# Side-chain swaps in a minibinder against a DUF7683 protein

The target is a DUF7683 domain-containing protein from Burkholderiaceae, possibly a single domain of it. Its binding site spans several strands and their adjoining loops, mixing aromatic and aliphatic side chains with many acidic ones.

Target sequence: MKAYQLHRYISVFEKNGDAHIRDIEFAVEPNLEFLQALFKQPRDNPMYDVGVIDVNIAEELAPYISERLELESFDYFLECDSV

Starting design, a 94-residue minibinder: SPDALAERGLDRLERFLTSPEERERFAAFREGEEVREVIAAFRRTGDAREFDKTLRHLLMRFLMSVVASSGSLSEKASILNAALADVREAARAQ

Co-folded model of the target and the binder:
């Protein structure tokens, strides 16, 4: 049963909240345990919730994405859609 | 039902807003065309996955538009996640 096909990505918003600009796809999909540790969540958290990407988290995610996050210019969030 | 699910999420978000100005802005937002259209689409299609995504991004935009007048991004994300817990469960169950 594949009831939980998931799509994890990073959403990009303008700093003042005017608009969603785009999504960043992971070039290498981080596994659940890595995300739990990174966002300081318990082992039973499936990581479906929106998470704020700060400077420290962005540094740890850098190997998993193809572009550099510019946190001084944009707000970034970890998101998870059901597909 | 689609209306009941939407109402729970919107009511929960409203309860986290402590500023009268924020509550007034949210009241206008939740009665606006964008929110009504997302709920109407959910009513027509029964697609909880699309509803989850579209409502989430509308509420993110609302919460972020008041950034200068309220809480940190972490607090806003926490409010959003708490408000949409049932919607996200419905999307996963579909």
């Amino acid at each position: 049963m594949k009831a939980y096909q998931l799509h994890r990505y990073i959403s990009v918003f303008e700093k003042n909240g005017d608009a969603h600009i785009r999504d960043i796809e992971f070039a290498v999909e981080p596994n659940l345990e890595f995300l739990q540790a990174l966002f300081k969540q318990p082992r039973d958290n499936p990581m479906y919730d929106v998470g704020v990407i700060d400077v420290n988290i962005a540094e740890e995610l850098a190997p998993y994405i193809s572009e550099r996050l510019e946190l001084e210019s944009f707000d970034y969030f970890l998101e998870c859609d059901s597909v | 039902s689609p209306d009941a699910l939407a109402e729970r999420g919107l009511d929960r978000l409203e309860r986290f807003l402590t500023s009268p100005e924020e509550r007034e802005r949210f009241a206008a937002f939740r009665e606006g065309e964008e929110v009504r259209e997302v709920i109407a689409a959910f009513r027509r299609t029964g697609d909880a996955r699309e509803f989850d995504k579209t409502l989430r991004h509308l509420l993110m935009r609302f919460l972020m538009s008041v950034v200068a007048s309220s809480g940190s991004l972490s607090e806003k994300a926490s409010i959003l996640n708490a408000a949409l817990a049932d919607v996200r469960e419905a999307a996963r169950a579909q």

The binder meets the site with helices 4 and 5, and each round alters the best design so far. All structures and binding effects here, however plausible, are computed and not measured.

## Round 1: L80D

The L80D variant is expected to show far weaker binding than the starting design, and is dropped. Binder L80, in helix 5, rests on target V50, which aspartate hardly reaches. The salt bridge from binder K53 to target D81 also disappears, as does the contact of binder M60 with target E79. A carboxylate is probably ill suited to a hydrophobic spot on an acidic surface.

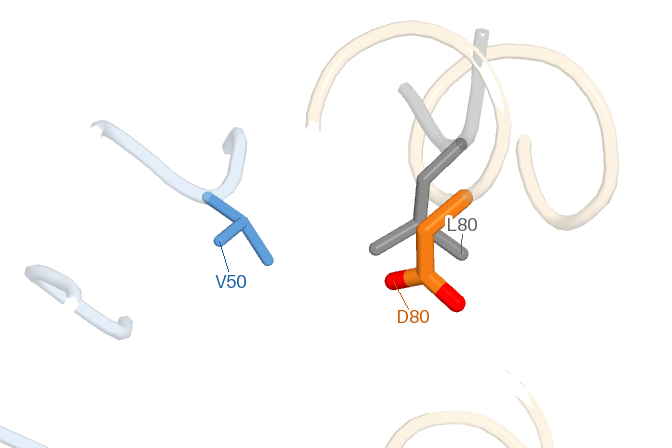
L80D beside target V50, with the old side chain in gray, the new one in orange and target residues in blue. Only one of the repeated predictions is pictured each time, with dashes for its possible hydrogen bonds; the text goes by what most predictions agree on, which may be fewer bonds.

## Round 2: M60L

The M60L variant is predicted to bind better, and is carried forward. In helix 4, methionine lies against target F13, F77 and E79. Leucine keeps only the two aromatic partners, while binder H57 gains contact with F13. The benefit may come from this local repacking rather than from leucine itself.

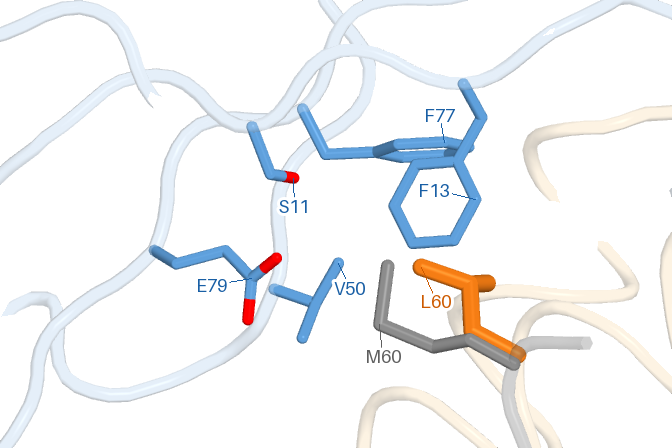
M60L among target F13, F77 and E79.

## Round 3: A91S

With A91S, the binder is expected to engage the target more readily, so the swap is kept. Both side chains at this helix 5 position only graze target S82, and binder R49 loses its contact with that residue. The contacts do not explain the gain.

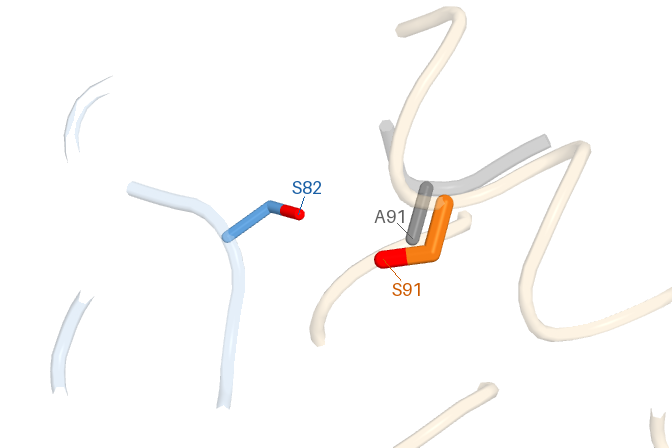
A91S near target S82.

## Round 4: A77V

Prediction places A77V level with the best design so far, and alanine stays. Alanine in helix 5 just brushes target V50 and V52, whereas valine sits against both and reaches target F77. The extra hydrophobic contact brings no evident advantage.

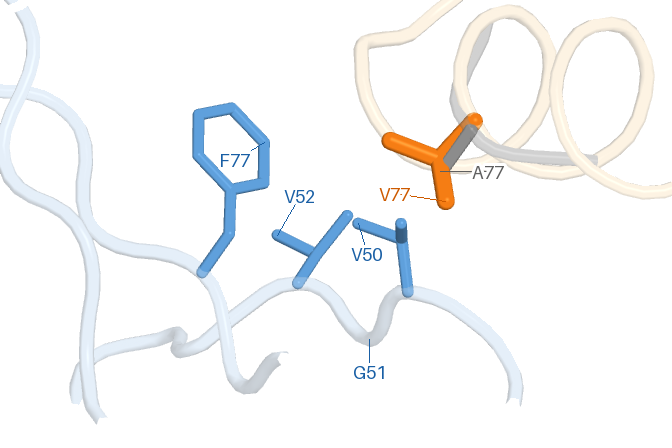
A77V with target V50, V52 and F77.

## Round 5: M64K

The M64K variant is expected to bind on par with the best design so far, and is not adopted here. Methionine in helix 4 touches target F13, G17, D75 and F77. Lysine keeps F13, meets D18, hydrogen-bonds to the E14 backbone and forms a salt bridge with D75. Binder R61 shifts from target F13 to D18, which binder S65 also meets. The polar gains may simply offset the lost packing.

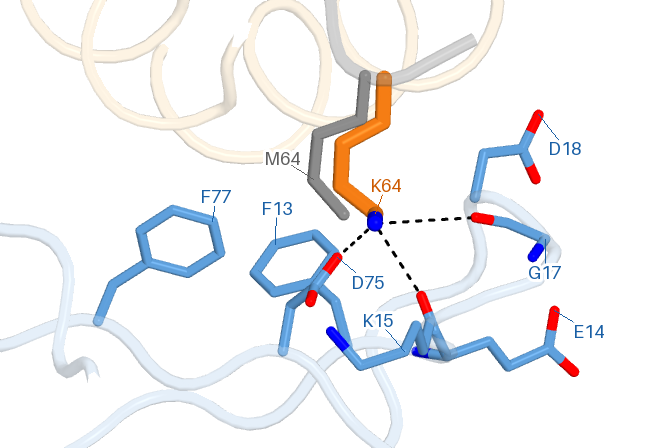
M64K among target F13, E14, D18, D75 and F77.

## Round 6: M64L/N81H/R88Y

The M64L/N81H/R88Y variant is predicted to bind far worse, and is discarded. No reliable complex emerges, so only the former contacts are known. Besides altering the packing at binder position 64, the swaps replace two helix 5 residues that hydrogen-bond to the target backbone: N81 at target V50, and R88 at target Y48 and C80. Losing these anchors could matter, but no single swap can be blamed.

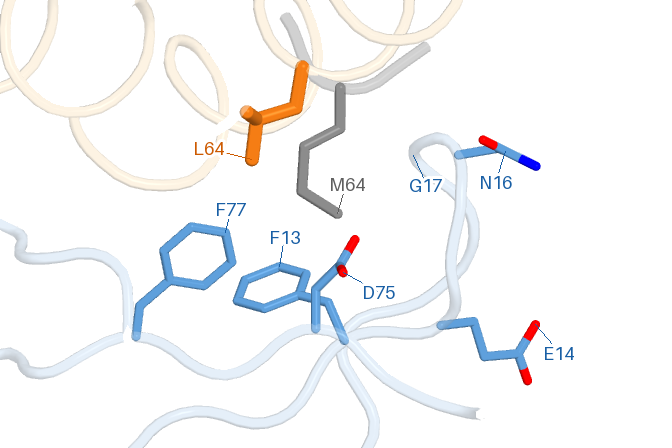
M64L laid onto the earlier design's pose, near target F13, G17, D75 and F77.

## Round 7: L60I/A68G/G71L

With L60I/A68G/G71L, modelled binding remains much as before, and the swaps are left behind. Isoleucine covers target F13 and F77 as leucine does, and the two binder loop positions make no lasting target contact in either form. Binder M64 loses target F13, G17 and D75, while binder R88 gains packing against target Y48.

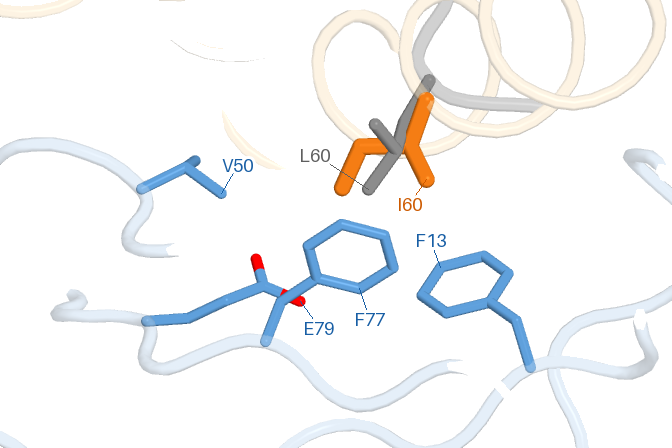
L60I beside target F13 and F77.

## Round 8: K53R/L80H/N81H

Prediction puts K53R/L80H/N81H far below the best design so far, which stands. The variant has no dependable pose. Beforehand, binder K53 in helix 4 pairs with target D23 and D81, while binder L80 and N81 hold target V50. Arginine preserves the charge, so the two histidines are the likelier cause, though neither is tested alone.

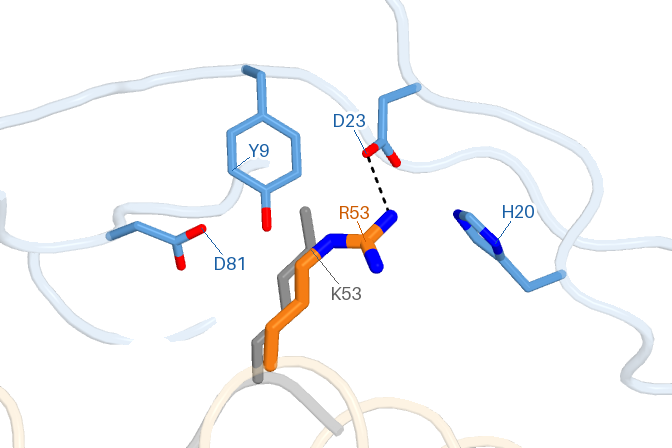
K53R with target D23 and D81.

## Round 9: F42Y/H57F/M64K

The F42Y/H57F/M64K variant is predicted to bind more strongly than the best design so far, and all three swaps go forward. Binder position 42, in helix 3, has no stable target contact before or after. In helix 4, H57 touches target F13, H20 and E79, hydrogen-bonding to the last; phenylalanine gives up that bond but extends the packing to Y9 and S11. Binder K64 again pairs with target D75 and now bonds to the backbones of both E14 and G17, while binder K53 loses its bridge to target D81.

Since M64K alone is neutral in round 5, the broader packing of F57 is a plausible contributor, but the gain belongs to the combination.

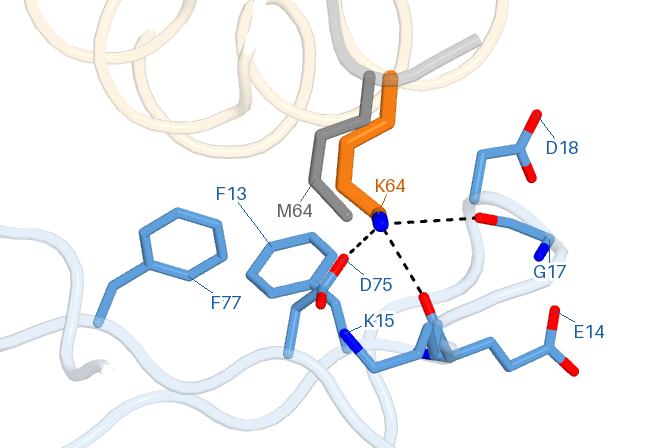
M64K among target F13, E14, G17, D18 and D75.

## Round 10: N81D

The N81D variant is expected to bind far worse, and is rejected. Binder N81 lies against target D49 and V50 and hydrogen-bonds to the V50 backbone; with aspartate, no trustworthy pose is found. The side chains are nearly the same size, which points to chemistry: aspartate cannot donate a hydrogen bond, and brings negative charge next to target D49. Loss of the amide could also contribute in both N81H variants.

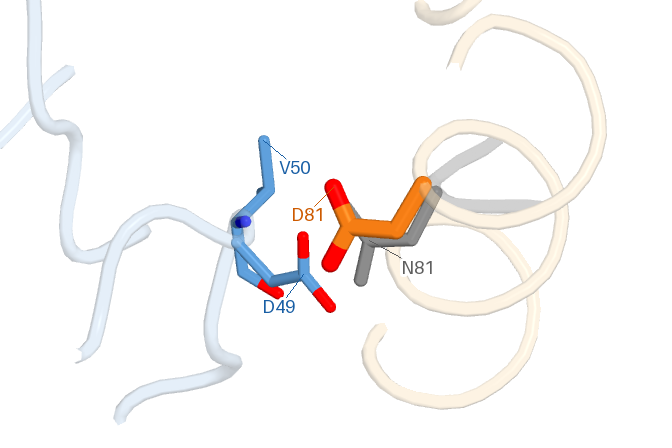
N81D laid onto the earlier design's pose, beside target D49 and V50.

## Round 11: S74V

After S74V, the binder is predicted to hold the target about as before, so serine remains. Valine turns a glancing contact between helix 5 and target V52 into real packing. As with A77V, more hydrophobic bulk here appears to add little.

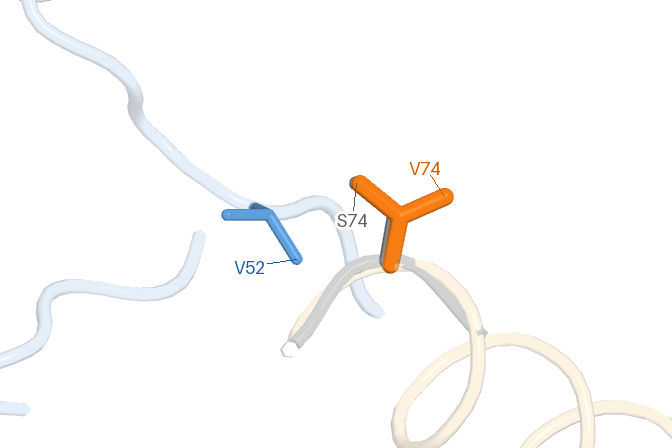
S74V next to target V52.

## Round 12: L73A/R92Y/Q94R

Prediction sets L73A/R92Y/Q94R level with the best design so far, and it is not retained. In helix 5, alanine at 73 keeps target V52 and F77 but loses D75. Binder R92 lies on target Y4 and Y48; tyrosine instead spreads over L6, Y48, C80, D81 and S82, bonding to the C80 and S82 backbones. Binder loop position 94 makes no sustained contact either way. Gains and losses may cancel.

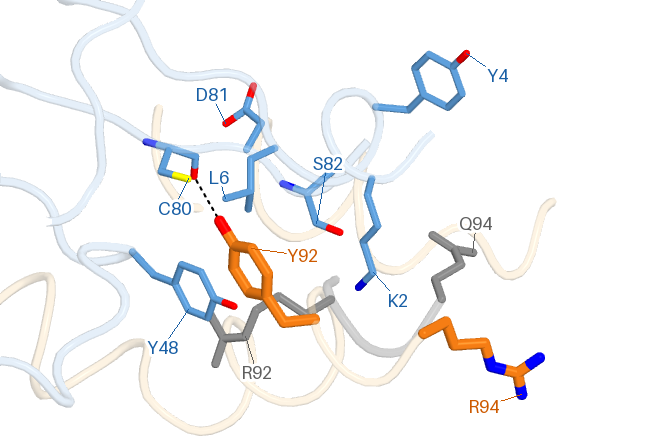
R92Y and Q94R, shown with target Y4, L6, Y48, C80, D81 and S82.

## Round 13: L60M

The L60M variant is expected to match the best design so far, and leucine is kept. Methionine covers the same target F13 and F77, while binder L80 slips off target V50. Reversing round 2 has no clear cost, so leucine's earlier advantage may depend on its neighbours.

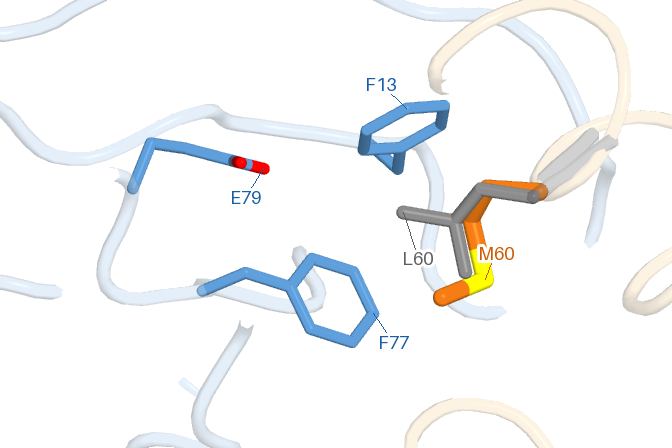
L60M against target F13 and F77.

## Round 14: F57Q/S65V/A77K

The F57Q/S65V/A77K variant is modelled to bind far worse, and is set aside. No credible complex is obtained. The swaps remove the broad aromatic contact of binder F57, replace the serine resting on target D18, and put a charge near target V50 and V52. Any of these could be responsible.

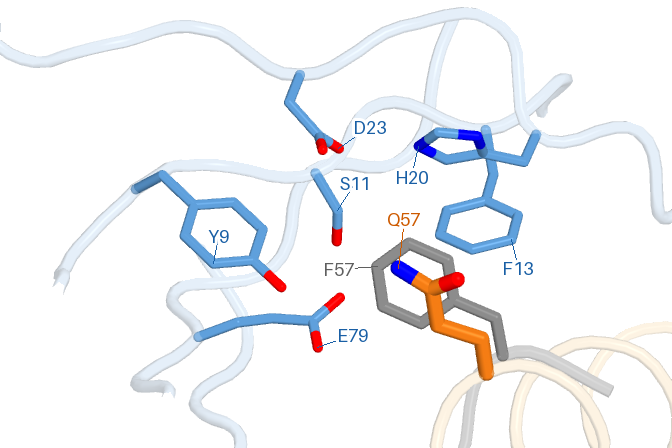
F57Q with target Y9, S11, F13, H20 and E79.

## Round 15: R49D/F57A/L60R

With R49D/F57A/L60R, the binder is expected to engage far less readily, and the swaps are dropped. The pose is again uncertain. Binder R49, in helix 4 against target S82 and V83, reverses its charge, while both hydrophobic side chains at 57 and 60 are lost from target F13. Disrupting that patch is a reasonable but unisolated explanation.

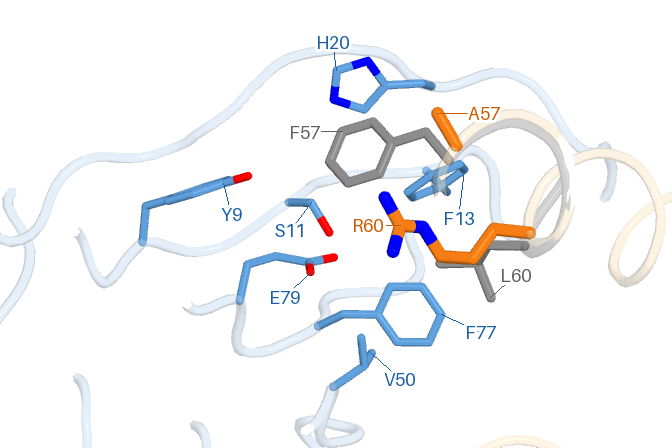
L60R and F57A laid onto the earlier design's pose, near target F13, H20, F77 and E79.

## Round 16: L60V

Prediction places L60V alongside the best design so far, which is unchanged. The smaller valine still reaches target F13 and F77, suggesting that hydrophobic character matters more here than exact shape.

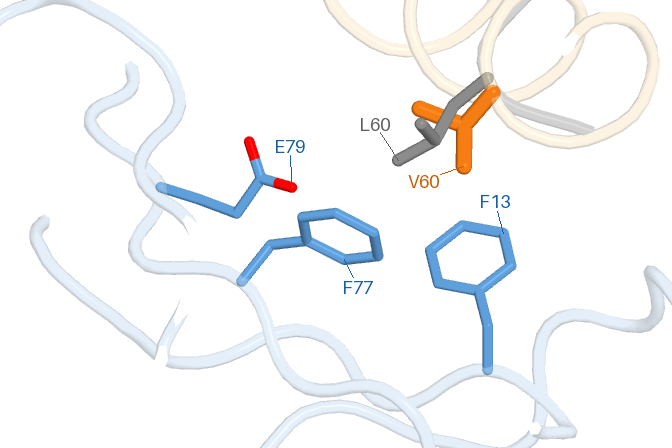
L60V beside target F13 and F77.

## Round 17: F57Y

The F57Y variant is predicted to bind about as well as the best design so far, and phenylalanine stays. Tyrosine keeps target S11, F13 and H20 and hydrogen-bonds to D23, but gives up Y9 and E79. Binder R49 gains a bond to the target V83 backbone. The exchange appears even.

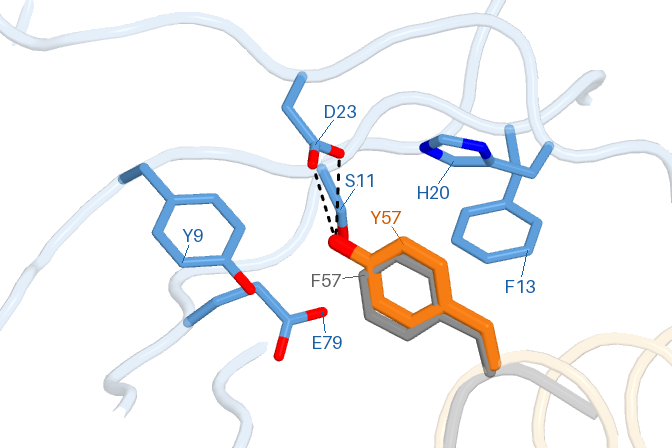
F57Y among target S11, F13, H20 and D23.

## The resulting design

The best design overall comes from round 9 and carries F42Y/H57F/M60L/M64K/A91S. It is predicted to bind far better than the starting design, with a confidently modelled interface.

Final sequence: SPDALAERGLDRLERFLTSPEERERFAAFREGEEVREVIAAYRRTGDAREFDKTLRFLLLRFLKSVVASSGSLSEKASILNAALADVREASRAQ

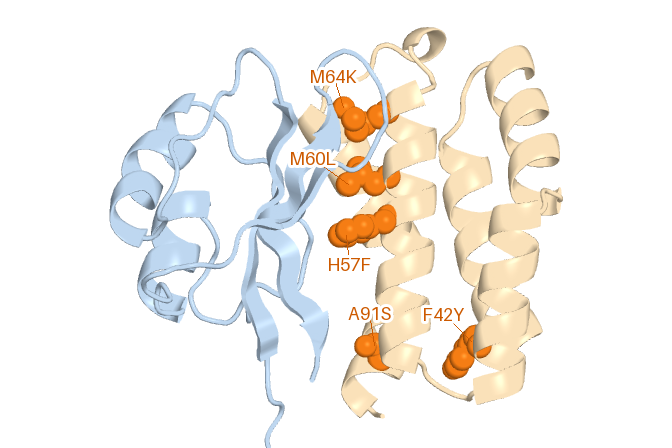
The whole final complex, with the target in pale blue, the binder in pale orange and side chains that differ from the start as orange spheres.

## What this target wants from a binder

The predictions favor hydrophobic cover for target F13 and F77: phenylalanine or tyrosine at binder position 57, and leucine or a similar nonpolar residue at 60. Binder position 64 accepts either methionine packing or a lysine paired with target D75. At target V50, the models favor binder L80 beside the backbone-bonding amide of binder N81.

Basic binder residues surround these contacts, with K53 pairing with target D23, R56 with target E79 and D81, and R88 bonding to the backbone of target Y48 and C80. None of these three is tested singly.

The clearest thing to avoid is aspartate at binder position 80 or 81. Combinations that put histidine at binder 81 or remove the ring at 57 also fare very poorly, while added hydrophobic bulk at 74 or 77 offers no predicted benefit.